Biochemist: Our target is a CopC domain-containing protein from Rhodopila, possibly just one domain of it. The binder is a minibinder of 63 residues.
Target sequence: MTANGWRVGRRQLGGGTLAAILMIGLGAGDAFSLQIRDTSPRANAVIHGRHAAFVLRFDGPVDHIRSRMEIVQSGKVIHVLVPREDSAPNVLFASGETPPPGQYTLHWQVRAEQGSVVSEGDLPFSVQQ
Starting binder sequence: PPPPLSEEDIRRAREYAYYIRLLIRNARRGGEAARRAARNLLRRIREEGNPRFFREFIRLLAA

Predicted complex (target, then binder):
């Protein structure tokens, strides 16, 4: 096998069927649900230091201005984080002062860049010195 | 030679160094989101196209 020896199974006669399945998937419109794909920190992370950054990566482009990120404790919003407008199209990125030691949730509400899709969720975390 | 950095440029370079440190810290705990965000921010810093600005950012990041 050469360095590019991955001649992807040159006999790809079955590929047409998979392409049809992919076309159906594209038409299904799950891109309209705007699902979260990755976070930093991860759920239930422990945050240290005076300042923290939160990165949320989605499966489609987001509206950085109309989306929201909020630190919540005991059902009360204690801090609003303003997403940066210059992050990647599918990423909400904000930072802020770390709240006092305790248990928190980052509540996020993401709006798609185009259309009316809105999704929301919670990212639990804690703060320690 | 390019002009000296303004006070605003210095504040921006400090802000970028601050964000990069936070993202690196997040990335050390795992997760591709922080690494991707750091790469994007570094790309934007290079796109400033100002060698003095980039040098100031690197100096602040190393401090």
How does the starting design sit on the target?

Structural biologist: Its first two helices carry the interface, lying mostly against the target's strands, with some loops at the edge. From helix 1, binder Y18 and L22 pack on target H51, L23 packs on F93, and Y19 covers R84, F93 and S95. Binder E15 forms a salt bridge with target R84, while R25 and N26 hydrogen-bond to the target's backbone. From helix 2, A33 and A37 rest near target V55, and R44 packs on D86. One awkward spot is binder R36, which sits close to target R57, so two positive charges face each other. Bear in mind that the structures, and every verdict on binding I give you, are computed predictions; nothing here has been measured.

Biochemist: Start with helix 2. Is binding to the target preserved, improved or reduced following N40->Y?

Structural biologist: Reduced, and by a wide margin, in the prediction. In the starting design, binder N40 only grazes the target loop at D86, S87 and A88. With tyrosine there, the model no longer settles on a reliable placement, so no new contacts can be read. Tyrosine is much bulkier than asparagine, and my inference is that this edge has no room for it. The starting design remains the incumbent.

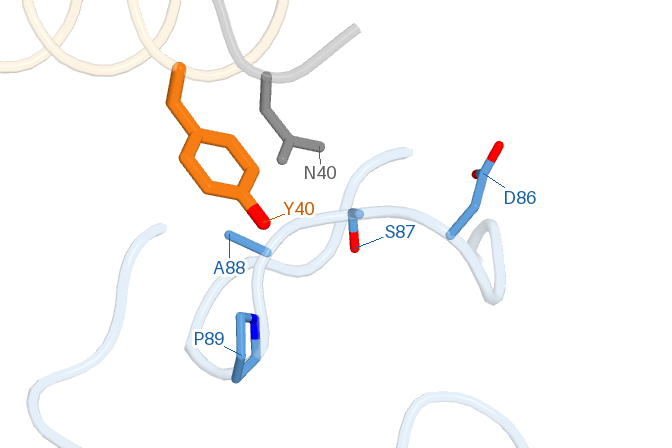
Close-up of N40->Y with target residues D86, S87, A88 and P89; the old side chain is gray, the new one orange and the target's residues blue. Throughout, dashed lines are the polar contacts of just the one model drawn; the text follows the consensus of the predictions, so the two can differ.

Biochemist: Staying on helix 2, how does A33->L change affinity for the target?

Structural biologist: It probably raises it, and the predicted gain is large. Binder A33 packs on target D38, T39 and V55, and its backbone hydrogen-bonds to D38. Leucine gives up that hydrogen bond but packs on D38, T39, S40, V55 and R57. The neighboring A37 loses its packing on V55. The likely reason for the gain is the larger nonpolar side chain, which covers more of the target's strands. This variant becomes the incumbent.

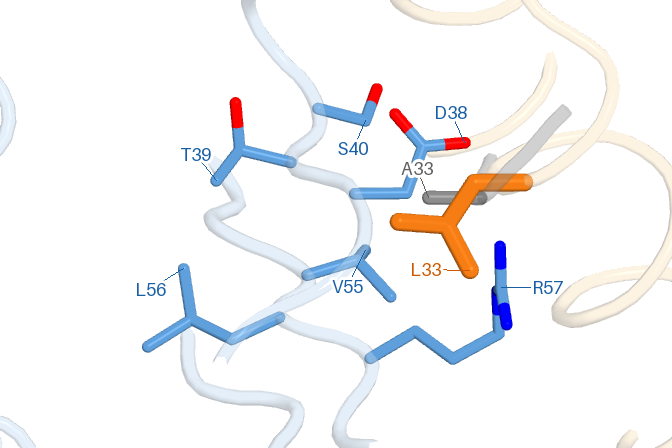
Close-up of A33->L with target residues D38, T39, S40, V55, L56 and R57.

Biochemist: Now helix 1, with that leucine kept. Tell me if L22->W compromises binding.

Structural biologist: Yes, binding is predicted to be badly compromised. Binder L22 packs on target H51 and A53. The tryptophan variant has no dependable predicted placement, so we can't say what the new ring would touch. Tryptophan is far larger than leucine, and it may simply be too big for this spot. The incumbent keeps L22.

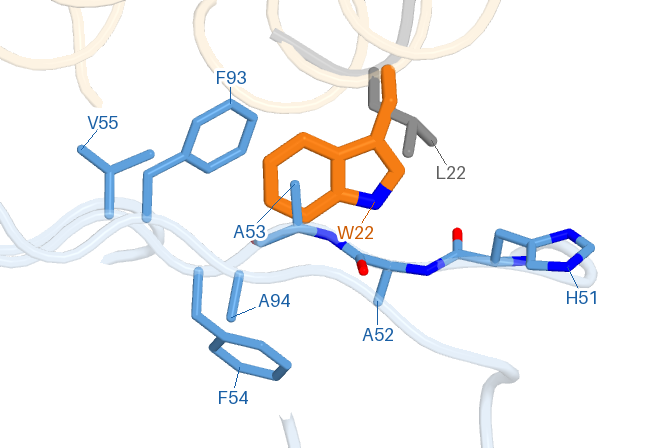
Close-up of L22->W, the variant laid onto the earlier design's pose, with target residues H51, A52, A53, F54, V55, F93 and A94.

Biochemist: I'd welcome your opinion on whether Y18->S, also in helix 1, pushes the binder's affinity up or down.

Structural biologist: Down, according to the prediction, though less drastically than the tryptophan did. Binder Y18 both packs on target H51 and hydrogen-bonds to it. Serine makes no steady contact with the target at all. It is small, so it probably can't reach what the tyrosine covered. Y18 stays in the incumbent.

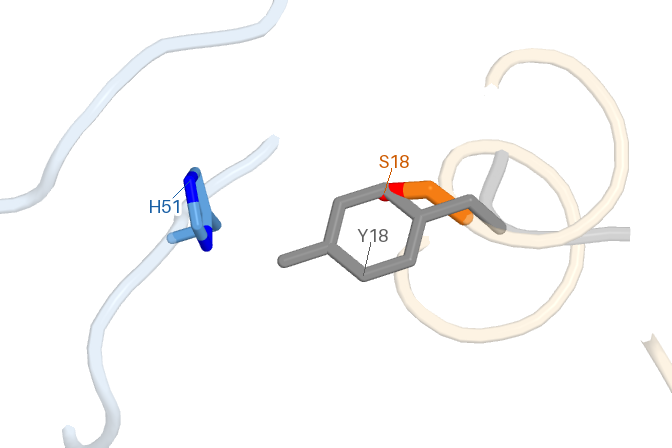
Close-up of Y18->S with target residue H51.

Biochemist: I'm thinking about L23->F in helix 1. Is it worth it?

Structural biologist: Probably not; binding is predicted to fall sharply. Binder L23 packs on target F93, so adding another aromatic ring looks reasonable on paper. Yet the model finds no placement it can trust for this variant. Phenylalanine is the bulkier side chain, and I suspect the space beside F93 is already filled. The incumbent is unchanged.

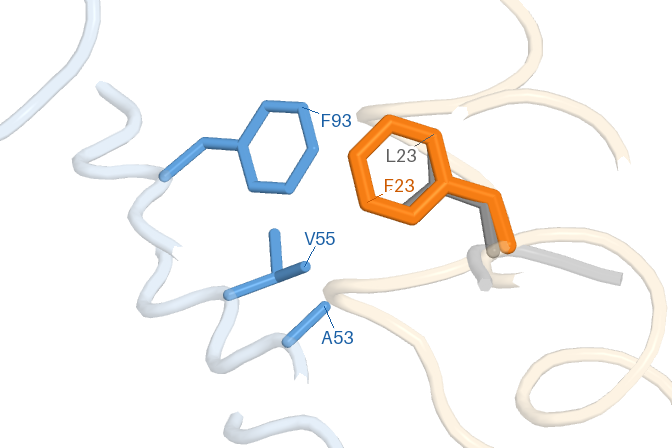
Close-up of L23->F, the variant laid onto the earlier design's pose, with target residues A53, V55 and F93.

Biochemist: Back to position 18, then. Is binding preserved, improved or reduced following Y18->Q?

Structural biologist: Reduced, the model says. The tyrosine's packing and hydrogen bond to target H51 both go, and glutamine manages only a glancing touch on that histidine. Glutamine is longer than serine, so length alone doesn't rescue the position. It is also polar and lacks an aromatic ring, which may make it a poor cover for H51. The incumbent still has Y18.

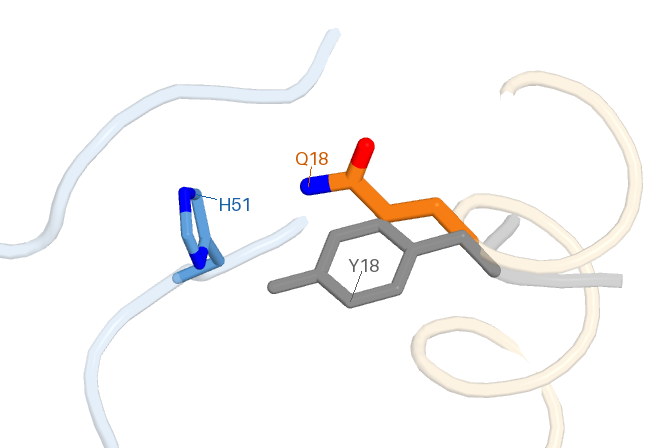
Close-up of Y18->Q with target residue H51.

Biochemist: Near the end of helix 1, how does R29->M change affinity?

Structural biologist: It probably raises it; the predicted gain is clear, if smaller than the one from A33->L. Binder R29 has only a faint contact with target V46. Methionine packs on target P41 instead, and nearby N26 gains a hydrogen bond to the backbone of S40. A plausible reading is that an uncharged, nonpolar side chain suits the proline better than a charged one. The incumbent now carries both A33->L and R29->M.

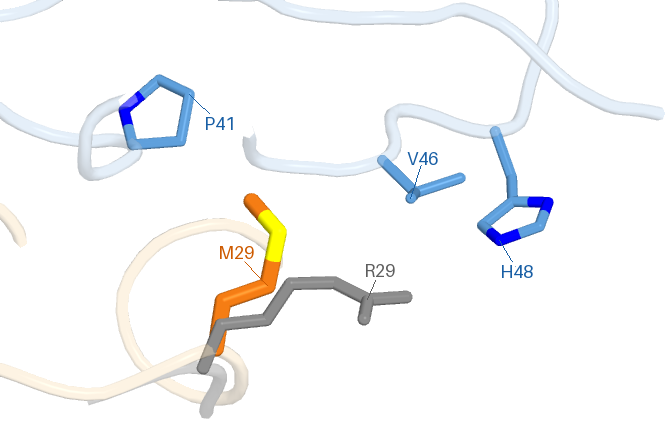
Close-up of R29->M with target residues P41, V46 and H48.

Biochemist: Tell me if A37->N, in the middle of helix 2, compromises binding.

Structural biologist: Yes, and the predicted loss is large. In the current incumbent, binder A37 barely meets target V55, so there is little contact to lose. The asparagine variant nevertheless has no placement the model is sure of. Asparagine is larger and polar, which may suit neither the space nor the nonpolar valine opposite. The incumbent stands.

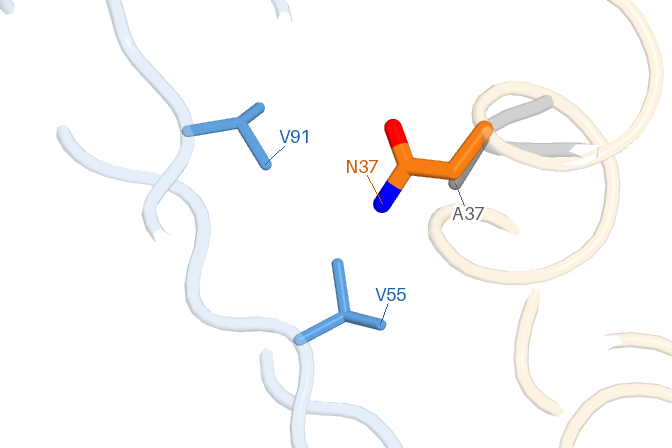
Close-up of A37->N, the variant laid onto the earlier design's pose, with target residues V55 and V91.

Biochemist: N26->Q is a gentle-looking substitution in helix 1: same amide, slightly longer chain. Does it push affinity up or down?

Structural biologist: Down, and by a lot, in the prediction. Binder N26 hydrogen-bonds to target S40 and to the backbone of both S40 and A53. Glutamine keeps the bonds to S40 itself and to the A53 backbone, and it also packs on A53. What disappears is the bond to the S40 backbone, along with M29's packing on P41. The extra length may disturb a close fit, but those losses look modest beside so large a drop, so the contacts explain it only in part. N26 stays.

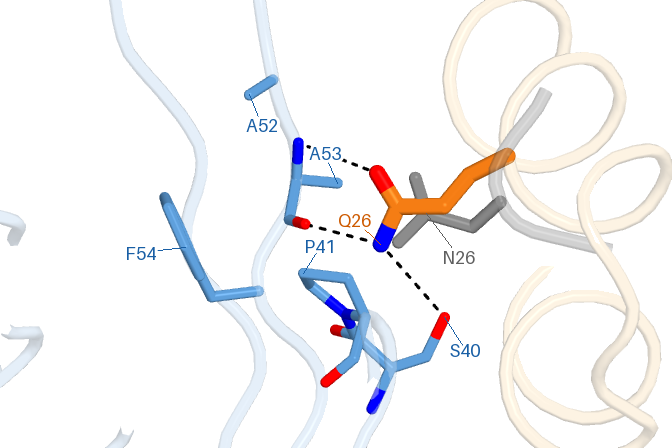
Close-up of N26->Q with target residues S40, P41, A52, A53 and F54.

Biochemist: If phenylalanine is too big at position 23, perhaps something smaller works. Is L23->V worth it?

Structural biologist: Probably not; a steep drop in binding is predicted. The incumbent's L23 packs on target F93, and with valine the model again gives no placement worth reading. Valine is nonpolar like leucine but smaller. Since both the bigger and the smaller side chain fare badly, the position seems to be sensitive to size. The incumbent keeps its leucine.

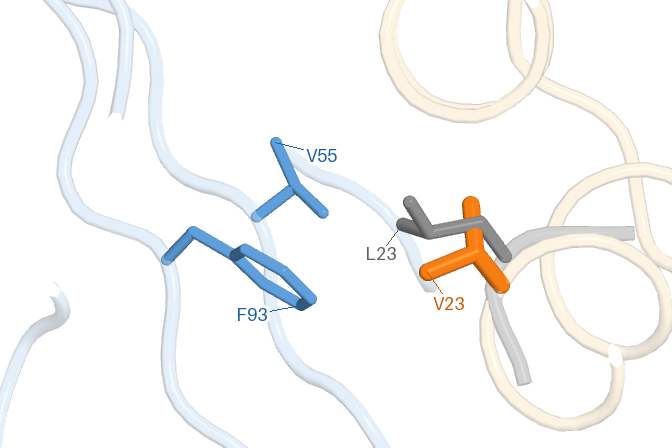
Close-up of L23->V with target residues V55 and F93.

Biochemist: Position 18 has now seen two polar replacements. What about a nonpolar one: is binding preserved, improved or reduced following Y18->L?

Structural biologist: Preserved, as far as the prediction can tell. In the present incumbent, binder Y18 packs on and hydrogen-bonds to both H51 and S95 of the target. Leucine keeps only the packing on H51, and binder E15 loses its salt bridge with target R84. Even so, the variant ranks about level. Perhaps nonpolar bulk against H51 makes up for much of what is lost. With no gain to show, it doesn't replace the incumbent.

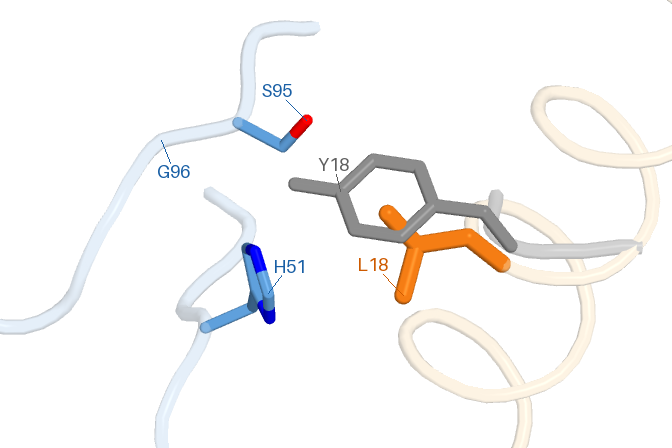
Close-up of Y18->L with target residues H51, S95 and G96.

Biochemist: Next door in helix 1, how does Y19->D change affinity? That swaps a large aromatic for a small acid.

Structural biologist: It probably raises it, by a clear but not huge margin. Binder Y19 packs on target R84, F93 and S95. Aspartate forms a salt bridge with R84, hydrogen-bonds to S95 and still packs on F93. The surroundings shift too: binder Y16 now packs on R84 and hydrogen-bonds to D86, and A37 packs on V55. In exchange, E15 gives up its salt bridge with R84, and Y18 loses its contacts with S95. Opposite charges attract, so placing an acid against R84 is the likeliest source of the gain. The incumbent now has A33->L, R29->M and Y19->D.

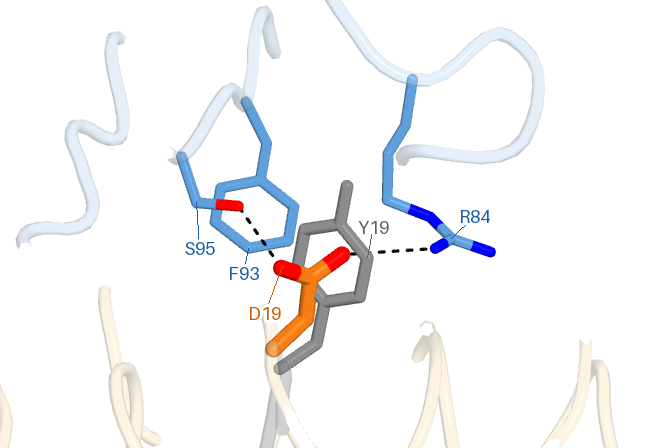
Close-up of Y19->D with target residues R84, F93 and S95.

Biochemist: With D19 in place, position 18 has a new neighbor. Tell me if Y18->L compromises binding now.

Structural biologist: No, predicted binding is intact, about equal to the incumbent's. Binder Y18 now contacts only target H51, through packing and a hydrogen bond. Leucine keeps the packing and loses the bond, while Y16 picks up a hydrogen bond to R84. As before, nonpolar cover over H51 appears to be enough. A tie changes nothing, so Y18 remains.

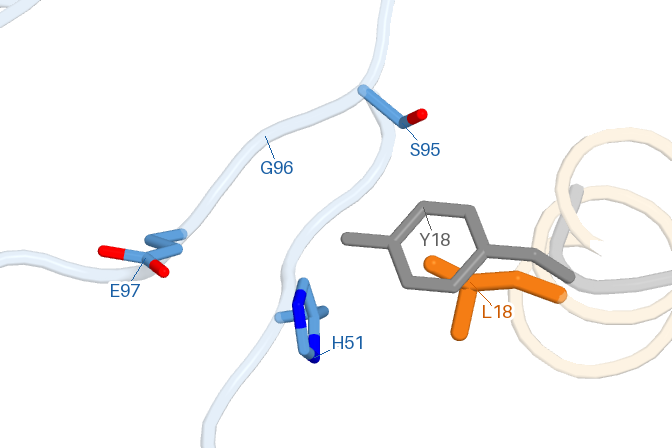
Close-up of Y18->L, made in the design carrying D19, with target residues H51, S95, G96 and E97.

Biochemist: A33 took a larger side chain in helix 2. Does A34->V, one residue along, push affinity up or down?

Structural biologist: Down, with a large predicted loss. Binder A34 has only a slight contact with target S40, and the valine variant has no placement the model stands behind. Valine is bulkier, so crowding is possible, but the contacts themselves don't explain the size of the drop. The incumbent keeps A34.

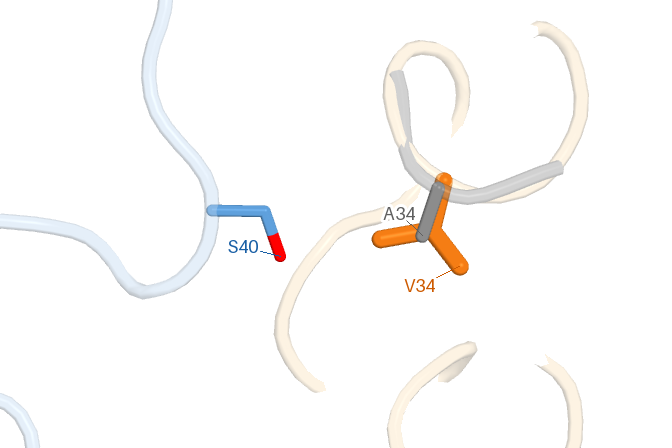
Close-up of A34->V with target residue S40.

Biochemist: I'm thinking about R25->K in helix 1, which keeps the positive charge. Worth it?

Structural biologist: Not for binding; no real change is expected. Binder R25 hydrogen-bonds to the target's backbone at H48 and H51, and lysine makes the same bonds. M29 also regains its packing on target P41, without any predicted benefit overall. Both side chains are long and positively charged, which probably explains why they are interchangeable here. The incumbent stays with arginine.

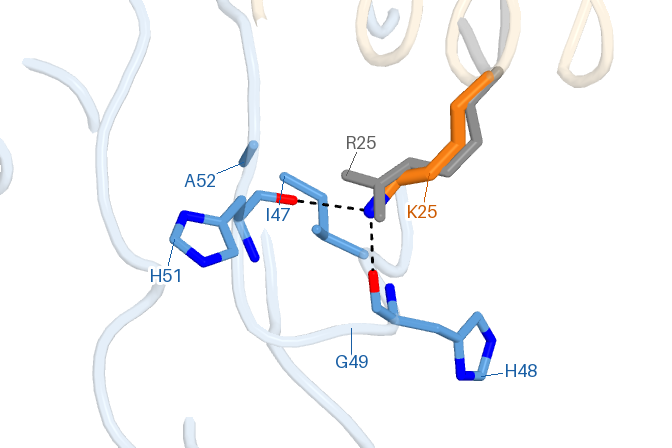
Close-up of R25->K with target residues I47, H48, G49, H51 and A52.

Biochemist: And at the far end of helix 2, is binding preserved, improved or reduced following R44->N?

Structural biologist: Reduced, and heavily, by the model's reckoning. Binder R44 packs on target D86 and hydrogen-bonds to its backbone. The asparagine variant has no firm predicted placement. Asparagine is shorter and carries no charge, so it probably can't replace an arginine beside an acidic residue. The incumbent holds.

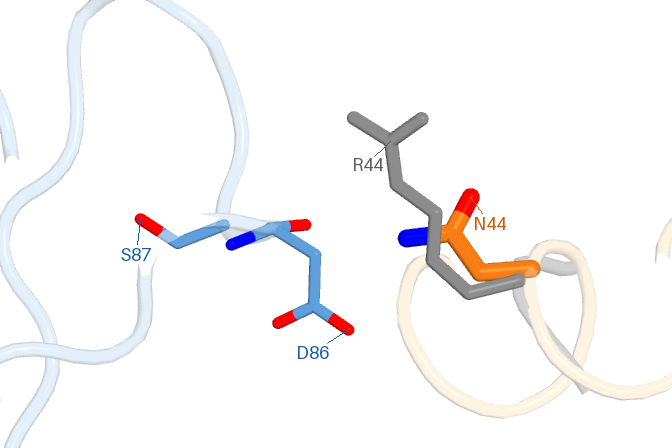
Close-up of R44->N, the variant laid onto the earlier design's pose, with target residues D86 and S87.

Biochemist: So which design comes out best overall?

Structural biologist: The one carrying A33->L, R29->M and Y19->D, which is predicted to bind far better than the starting design.
Final binder sequence: PPPPLSEEDIRRAREYAYDIRLLIRNARMGGELARRAARNLLRRIREEGNPRFFREFIRLLAA

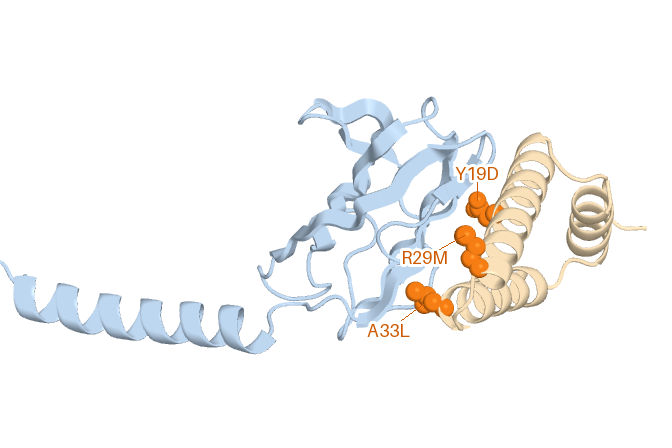
The whole final complex, with the target in pale blue, the binder in pale orange and the side chains that differ from the start as orange spheres.

Biochemist: What does this target want from a binder, then?

Structural biologist: The predictions favor nonpolar side chains of the right size along the strands. Position 33 gains from leucine, which spreads over D38 to S40, V55 and R57 of the target. Position 23 favors leucine against F93, with both phenylalanine and valine faring much worse. Position 22 also favors leucine, at least over tryptophan. Position 18 needs nonpolar cover for H51: tyrosine and leucine rank level, while serine and glutamine fall behind.

Polar groups pay where they have a partner. An acid at position 19 suits target R84, and a long, positively charged side chain at 25 reaches the backbone of H48 and H51. Asparagine at 26 is favored over glutamine, and arginine at 44 over asparagine, beside D86. At 29, methionine is preferred to arginine near P41.

What to avoid is added bulk where helix 2 runs close: tyrosine at 40, valine at 34 and asparagine at 37 all lose heavily, although the contacts only hint at why. Binder R36 still faces target R57 with like charge, and no variant tests it. Whether any of these designs truly binds remains unknown.